# Nanobody variants against the ribonuclease 3 DRBM domain

Target, the DRBM domain of ribonuclease 3 from Streptococcus agalactiae serotype V: DYKTSLQELLQSHGDVKIDYQVTNESGPAHAKEFEVTVSVNQENLSQGIGRSKKAAEQDAAKNALATLQ

Starting binder, a 124-residue nanobody (VHH): EVQLVESGGGVVQPGRSLRLSCAASGFTFSDYVMHWVRQAPGKGLEWIGNIDDDGDTDYNPSLKSLVTISRDDSTNTLYLQMNSLRAEDTAIYYCARADPFYYSRDPFGGLDYWGKGTLVTVSS

The two are predicted to dock like this:
Amino acid sequence: DYKTSLQELLQSHGDVKIDYQVTNESGPAHAKEFEVTVSVNQENLSQGIGRSKKAAEQDAAKNALATLQ
Amino acid sequence: EVQLVESGGGVVQPGRSLRLSCAASGFTFSDYVMHWVRQAPGKGLEWIGNIDDDGDTDYNPSLKSLVTISRDDSTNTLYLQMNSLRAEDTAIYYCARADPFYYSRDPFGGLDYWGKGTLVTVSS
């Protein structure tokens, strides 16, 4: 679970607030794609996409982990 | 195993309302975008609408005033409320699950599991 892994990594560096926000929805109504931005202490860290909001959150966390490791 | 089982179909008179249910099992229902699709006799598939994992809905514009989709994640159940039914609403109604990782511009190509459908007949 990428969201859990990101939280564990970032908390090893002190108190952090991790937020996931839907920042775009695109495509036709029957096939929408969601873009989620993950931020840490109000600073944008990475973005992800998915066909559900939860899938986009996991993708954002995956991409954030790739950036930090 | 993923299963979707529709229920609540039957014969109704024009002008009446009907609520269909779709019982989901074999997956984490709350994580998925869910769809309703119908097929009238001798016709192609018609997309009715969807409800995402956050509860937000989108509808076929031609049906928007007649239908409401809801979900109850505690019971793994998807609902379709239909109002002011007309003879042209006679169809088999299917629930379907969206694949969260599949990208397709085909309106039905991203629906990986379907129920067997429930028949609604609107007749005097």

The site comprised a target loop including Ala29, His30 and Lys32, the strand residue Phe34, and a basic stretch where Arg51 and Ser52 led into a helix bearing Lys53 and Lys54. The binder met the lysines with aspartates from CDR1 and CDR2, while CDR3 lay along Arg51. Numbering is sequential along each chain and follows no antibody scheme.

All structures and binding changes here were computational predictions, not experimental observations. Each variant was made from, and compared with, the best design so far, called the parent.

1. The bottom line on D58I was poorer predicted binding. In the parent, Asp58 of CDR2 rested against target Ala29 and Lys32 and formed a salt bridge with the lysine. The variant could not be placed reliably, so a poor fit for the nonpolar, β-branched isoleucine was only an inference. The starting design remained the parent.

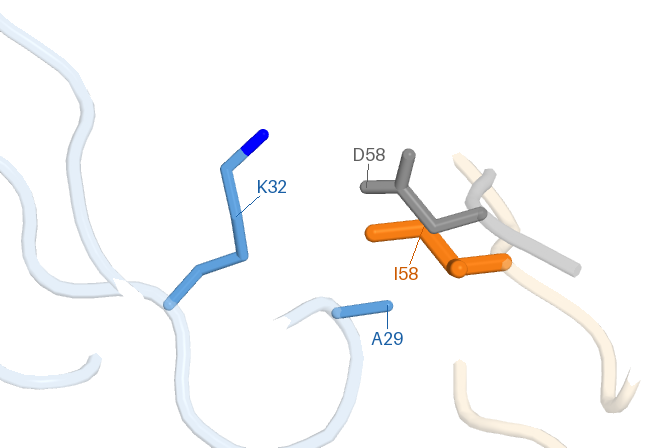
D58I beside target Ala29 and Lys32, with the old side chain gray, the new one orange and target residues blue. Here and below, any dashes link polar atoms that lie close in one sampled model; some don't hold up in repeat predictions, and the text doesn't count them.

2. For this binder, D31T+Y102K was roughly binding-neutral in the prediction. In CDR1, Thr31 gave up the salt bridge to target Lys54 but still touched it, and added a backbone hydrogen bond to target Ser52. In CDR3, Lys102 only grazed target Arg51, to which Tyr102 had made a backbone hydrogen bond. Gains and losses may have balanced, and neither edit was kept.

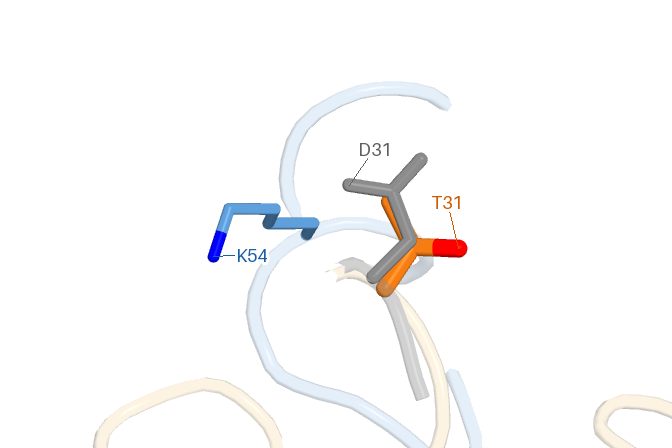
D31T beside target Lys54.

3. Applied to this binder, D31K+Y103I was predicted to be detrimental to binding. Binder Asp31 had paired with target Lys54, and Tyr103 of CDR3 had leaned on target Arg51. No dependable pose emerged. Repulsion between the two lysines was plausible, but could not be separated from the effect of Ile103.

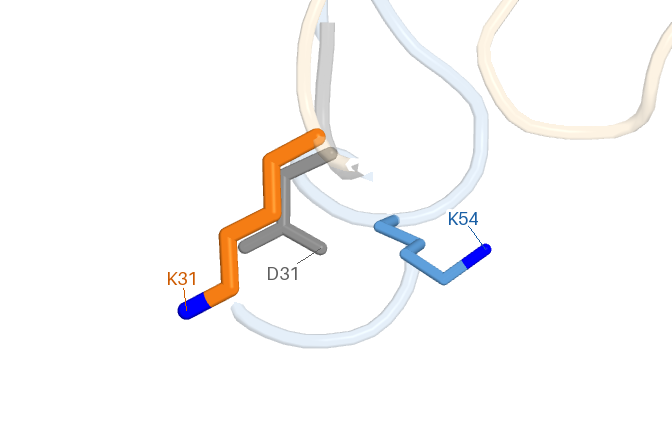
D31K beside target Lys54.

4. The D53E substitution reduced predicted affinity for the target. Asp53 of CDR2 had sat against target Ser52 and Lys53 and hydrogen-bonded to the backbone of Lys53 and Lys54. A short carboxylate suits the exposed amides at the start of a helix. Glutamate kept the charge, so its extra length was the likely problem, although its position was unresolved.

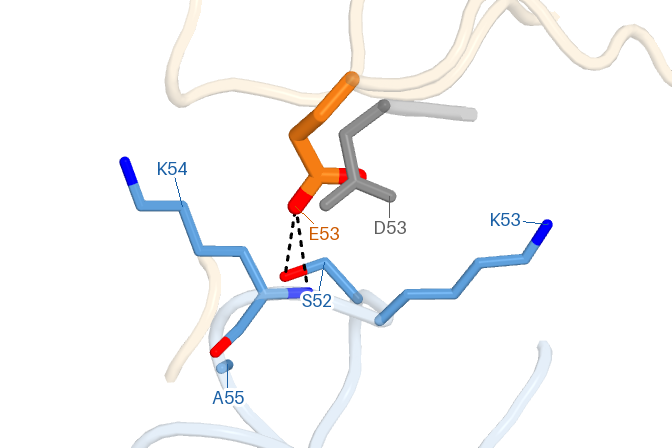
D53E beside target Ser52, Lys53, Lys54 and Ala55.

5. Given V33A, modelled binding to the target dropped. Val33 of CDR1 had packed against target Ser52. Removing its methyl groups may have left a gap, but the modelled complex was too uncertain to confirm this.

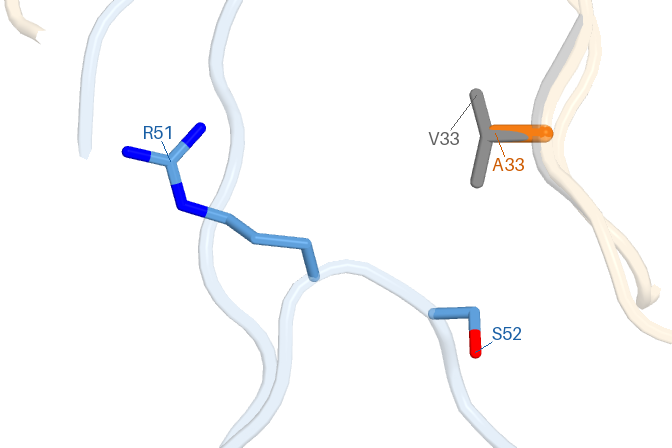
V33A laid onto the parent's pose, with target Arg51 and Ser52.

6. The bottom line on A98L was improved predicted binding. Ala98 of CDR3 had made no lasting contact, whereas leucine reached target Arg51. Arginine offers a hydrocarbon stem as well as a charge, and the longer nonpolar side chain probably filled space beside it. This variant became the parent.

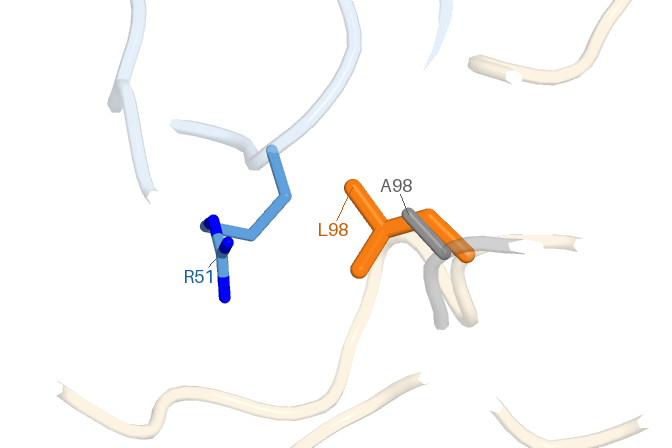
A98L beside target Arg51.

7. For this binder, S30W+N50Y greatly hindered computed binding. Ser30 of CDR1 had made a backbone hydrogen bond to target Lys54, and the Asn50 side chain of CDR2 had bonded to the backbone of target Ala29. With both replaced by large aromatics, no convincing complex formed. Crowding was a reasonable suspect, at either position or both.

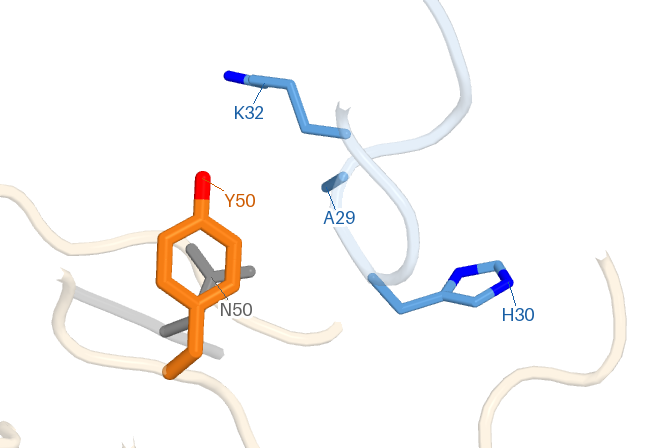
N50Y beside target Ala29, His30 and Lys32.

8. Applied to the parent, D56A+L98P was predicted to be highly detrimental to binding. The edits removed a CDR2 carboxylate paired with target Lys53 and the leucine lying against target Arg51. Proline might also have distorted CDR3, but without a trustworthy pose the causes could not be distinguished.

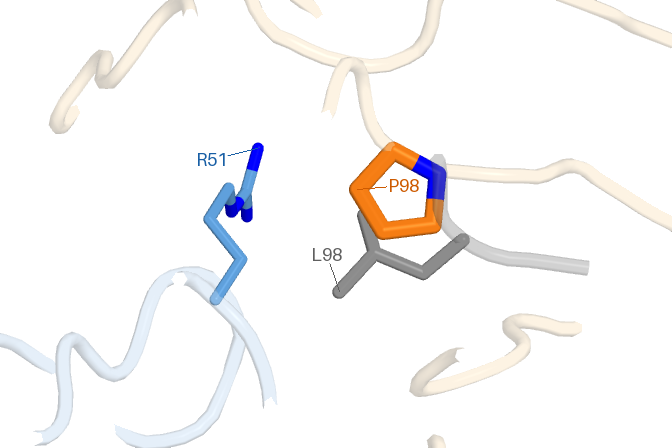
L98P beside target Arg51.

9. The D58Q+F101M substitutions were about neutral for predicted affinity. Binder Gln58 lost the salt bridge to target Lys32 yet packed against both it and Ala29, suggesting that the charge at 58 was dispensable. Phe101 of CDR3 had only brushed target Ala55, so little was lost when methionine made no consistent contact. The parent was retained.

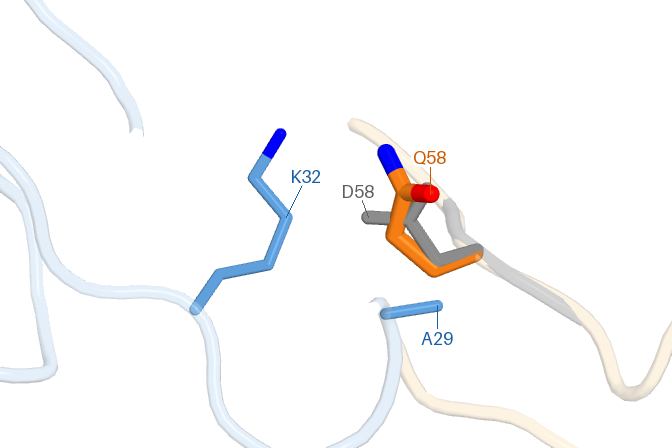
D58Q beside target Ala29 and Lys32.

10. Given S30D+L98F, predicted binding dropped. Binder Asp30 preserved the backbone hydrogen bond to target Lys54, and Phe98 lay against target Arg51 as leucine had. These unchanged contacts did not explain the decline.

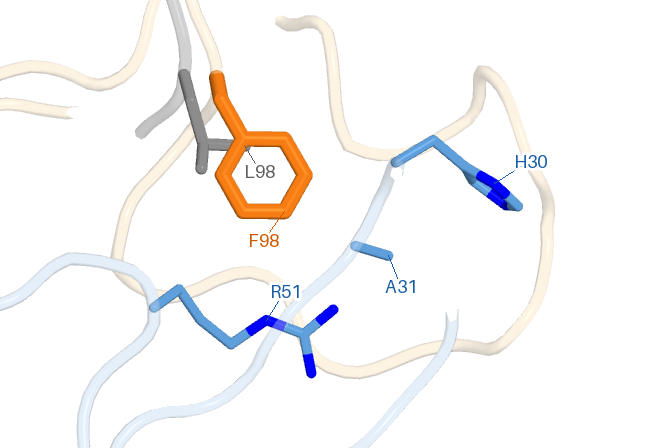
L98F beside target His30, Ala31 and Arg51.

11. The bottom line on P100Y+S104E was poorer modelled binding. In CDR3, Tyr100 still touched target Ala55 but lacked proline's backbone-to-backbone hydrogen bond with target Arg51. Binder Glu104 only skimmed that arginine and formed no salt bridge. Proline may have held the loop in a useful shape, and a new contact between binder Tyr103 and target Ile49 evidently did not compensate.

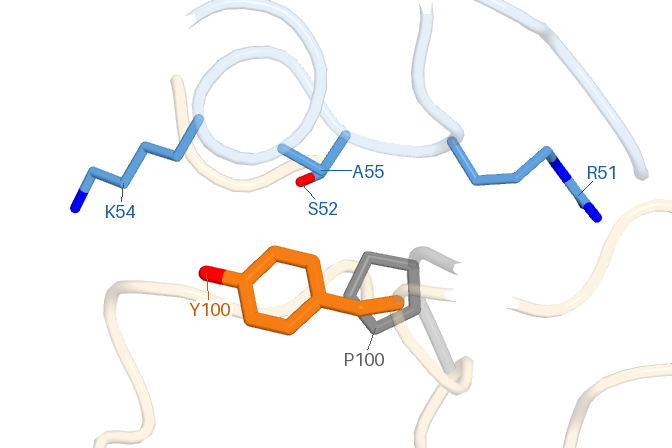
P100Y beside target Arg51, Ser52, Lys54 and Ala55.

12. For this binder, D106S was predicted to be about binding-neutral. Asp106 of CDR3 had made only glancing contact with target His30, and serine had no steady partner, as expected of a peripheral position. Binder Asp31 also lost its packing against target Lys54, at no clear cost. The edit was not kept.

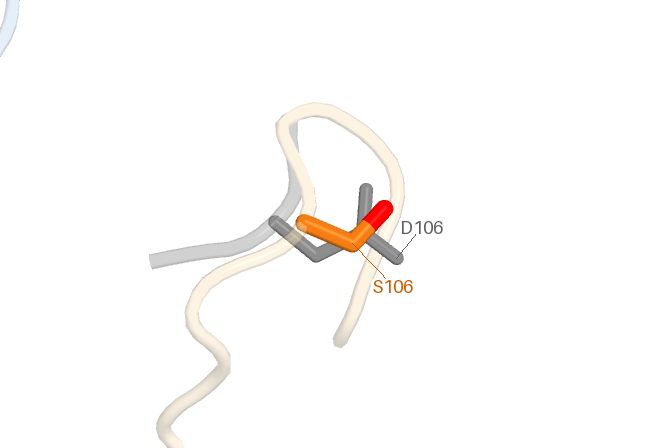
D106S, with no target residue near enough to be drawn.

13. Applied to the parent, D58Y+Y103T was predicted to be highly beneficial for binding. Binder Tyr58 traded the salt bridge to target Lys32 for packing on Lys32 as well as Ala29, plus a hydrogen bond to target Glu25. Binder Thr103 largely let go of target Arg51, while binder Asp52 settled against target Phe34 and Lys53. A ring with a polar tip at 58 seemed the likelier source of the gain, though no variant isolated it. Both edits entered the parent, despite bringing binder Asp56 near the like-charged Glu25.

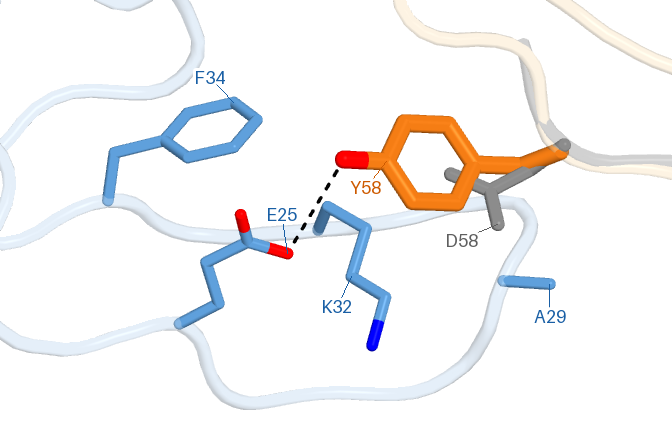
D58Y beside target Glu25, Ala29, Lys32 and Phe34.

14. The D52L substitution sharply reduced predicted affinity. Leucine at this CDR2 position still met target Phe34 but lost both the salt bridge and the packing with target Lys53. Neighbouring binder Asp53 also stopped packing against target Ser52 and Lys53. The carboxylate at 52 therefore appeared to anchor the loop in a way that a similarly shaped hydrocarbon could not.

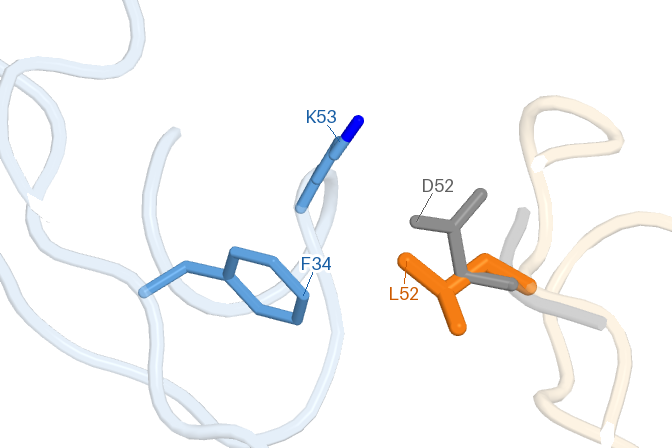
D52L beside target Phe34 and Lys53.

15. Given V33I+Y102G, computed binding dropped steeply. Binder Ile33 still touched target Ser52, and Gly102 kept the backbone hydrogen bond to target Arg51. The losses lay in CDR2, where Asp52 no longer packed against target Phe34 and Lys53, nor Asp53 against Ser52, although binder His35 gained contact with target His30. Extra bulk at 33 or extra flexibility at 102 could have shifted the fit.

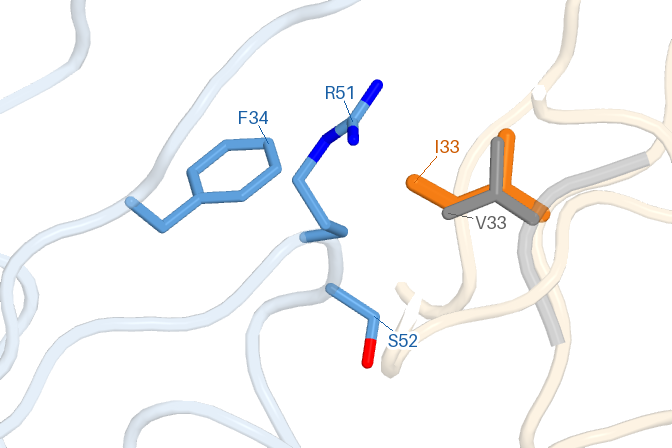
V33I beside target Phe34, Arg51 and Ser52.

16. The bottom line on D54Y+S104G was improved predicted binding. Tyr54 of CDR2 surrendered a salt bridge to target Lys53 but stayed against it and reached a hydrogen bond with target Glu57. With binder Asp52 and Asp56 also serving that lysine, the lost charge was probably expendable. Binder Gly104 kept the backbone hydrogen bond that serine made to target Arg51 in this parent, while binder Arg105 lost contact with target Ala31. Both edits were carried forward, their separate contributions unknown.

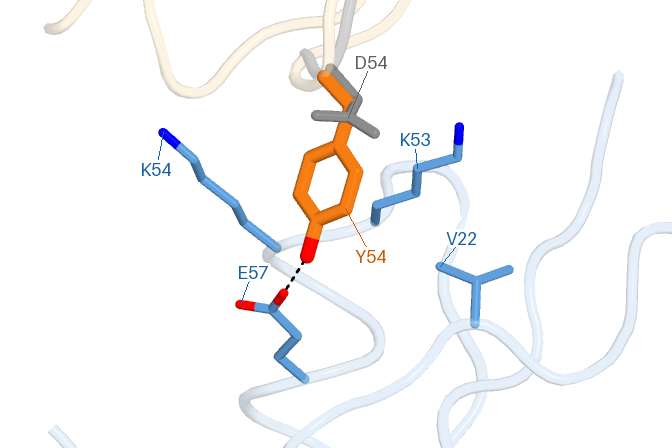
D54Y beside target Val22, Lys53, Lys54 and Glu57.

17. For this binder, D31Y+Y58W severely hindered modelled binding. Binder Tyr31 replaced the salt bridge to target Lys54 with simple packing, and binder Tyr54 also came against that lysine. Binder Trp58 covered target Ala29, Lys32 and Phe34 as tyrosine had, but made no hydrogen bond to Glu25. Aromatic surface apparently could not replace the lost polar interactions.

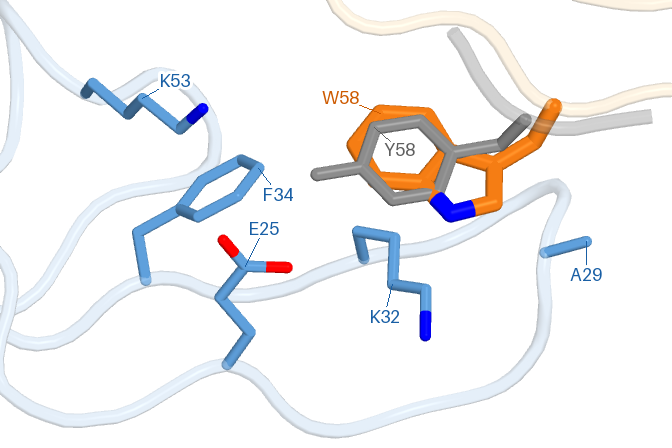
Y58W beside target Glu25, Ala29, Lys32, Phe34 and Lys53.

18. Applied to the parent, Y58W+Y59V was predicted to be detrimental to binding. Binder Trp58 again kept its packing and lost the bond to target Glu25, while Val59 in CDR2 gave up only a faint contact with target Ala29. The repeated decline pointed to the Tyr58 hydroxyl, and the larger fall in the previous variant suggested an added cost from losing Asp31.

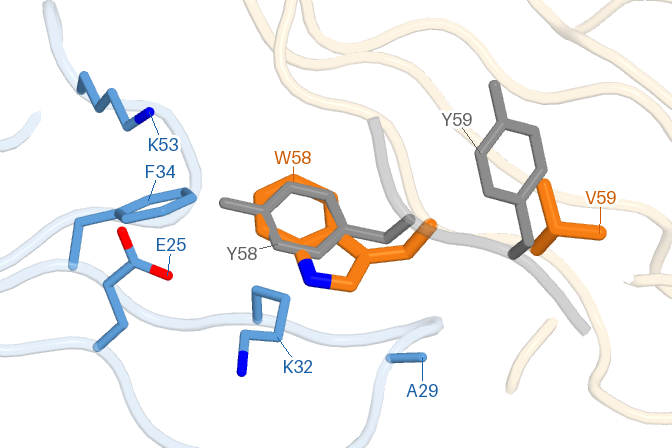
Y58W+Y59V beside target Glu25, Ala29, Lys32, Phe34 and Lys53.

19. The N50F+D53W substitutions greatly reduced predicted affinity. Both original CDR2 side chains had hydrogen-bonded to the target backbone, Asn50 at Ala29 and Asp53 at Lys53 and Lys54. The variant found no well-defined placement. Bulky rings probably could neither fit so near the backbone nor reproduce those bonds.

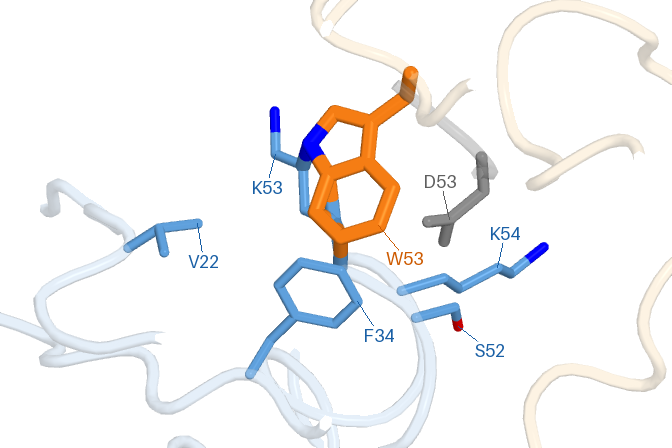
D53W beside target Val22, Phe34, Ser52, Lys53 and Lys54.

The best design overall was variant 16, which carried D54Y+D58Y+A98L+Y103T+S104G and ranked far above the start in predicted binding, with a confidently modelled interface.

Its sequence: EVQLVESGGGVVQPGRSLRLSCAASGFTFSDYVMHWVRQAPGKGLEWIGNIDDYGDTYYNPSLKSLVTISRDDSTNTLYLQMNSLRAEDTAIYYCARLDPFYTGRDPFGGLDYWGKGTLVTVSS

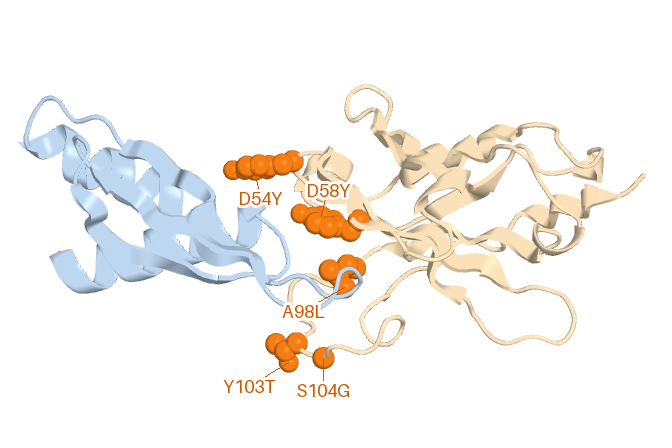
The whole final complex, with the target pale blue, the binder pale orange and side chains that differ from the start as orange spheres.

Against this target, the predictions favored an interface built around CDR2. Binder Asp52 and Asp56 paired with target Lys53, supported by CDR1 Asp31 on target Lys54, while the short polar side chains of binder Asn50 and Asp53 bonded to the target backbone. Not every position facing a lysine needed an acid: the best design had tyrosines at 54 and 58, each lying against a target lysine and hydrogen-bonding to a target glutamate. Moderate aliphatic bulk was favored at binder Val33 and Leu98, and CDR3 held target Arg51 largely through backbone hydrogen bonds from positions 102 and 104.

The predictions argued against making binder position 52 nonpolar, lengthening 53, shrinking 33 or putting isoleucine at 58. Less conclusively, because the edits came in pairs, they also disfavored aromatics at 50, lysine or tyrosine at 31, tryptophan at 58, proline or phenylalanine at 98, and tyrosine in place of Pro100.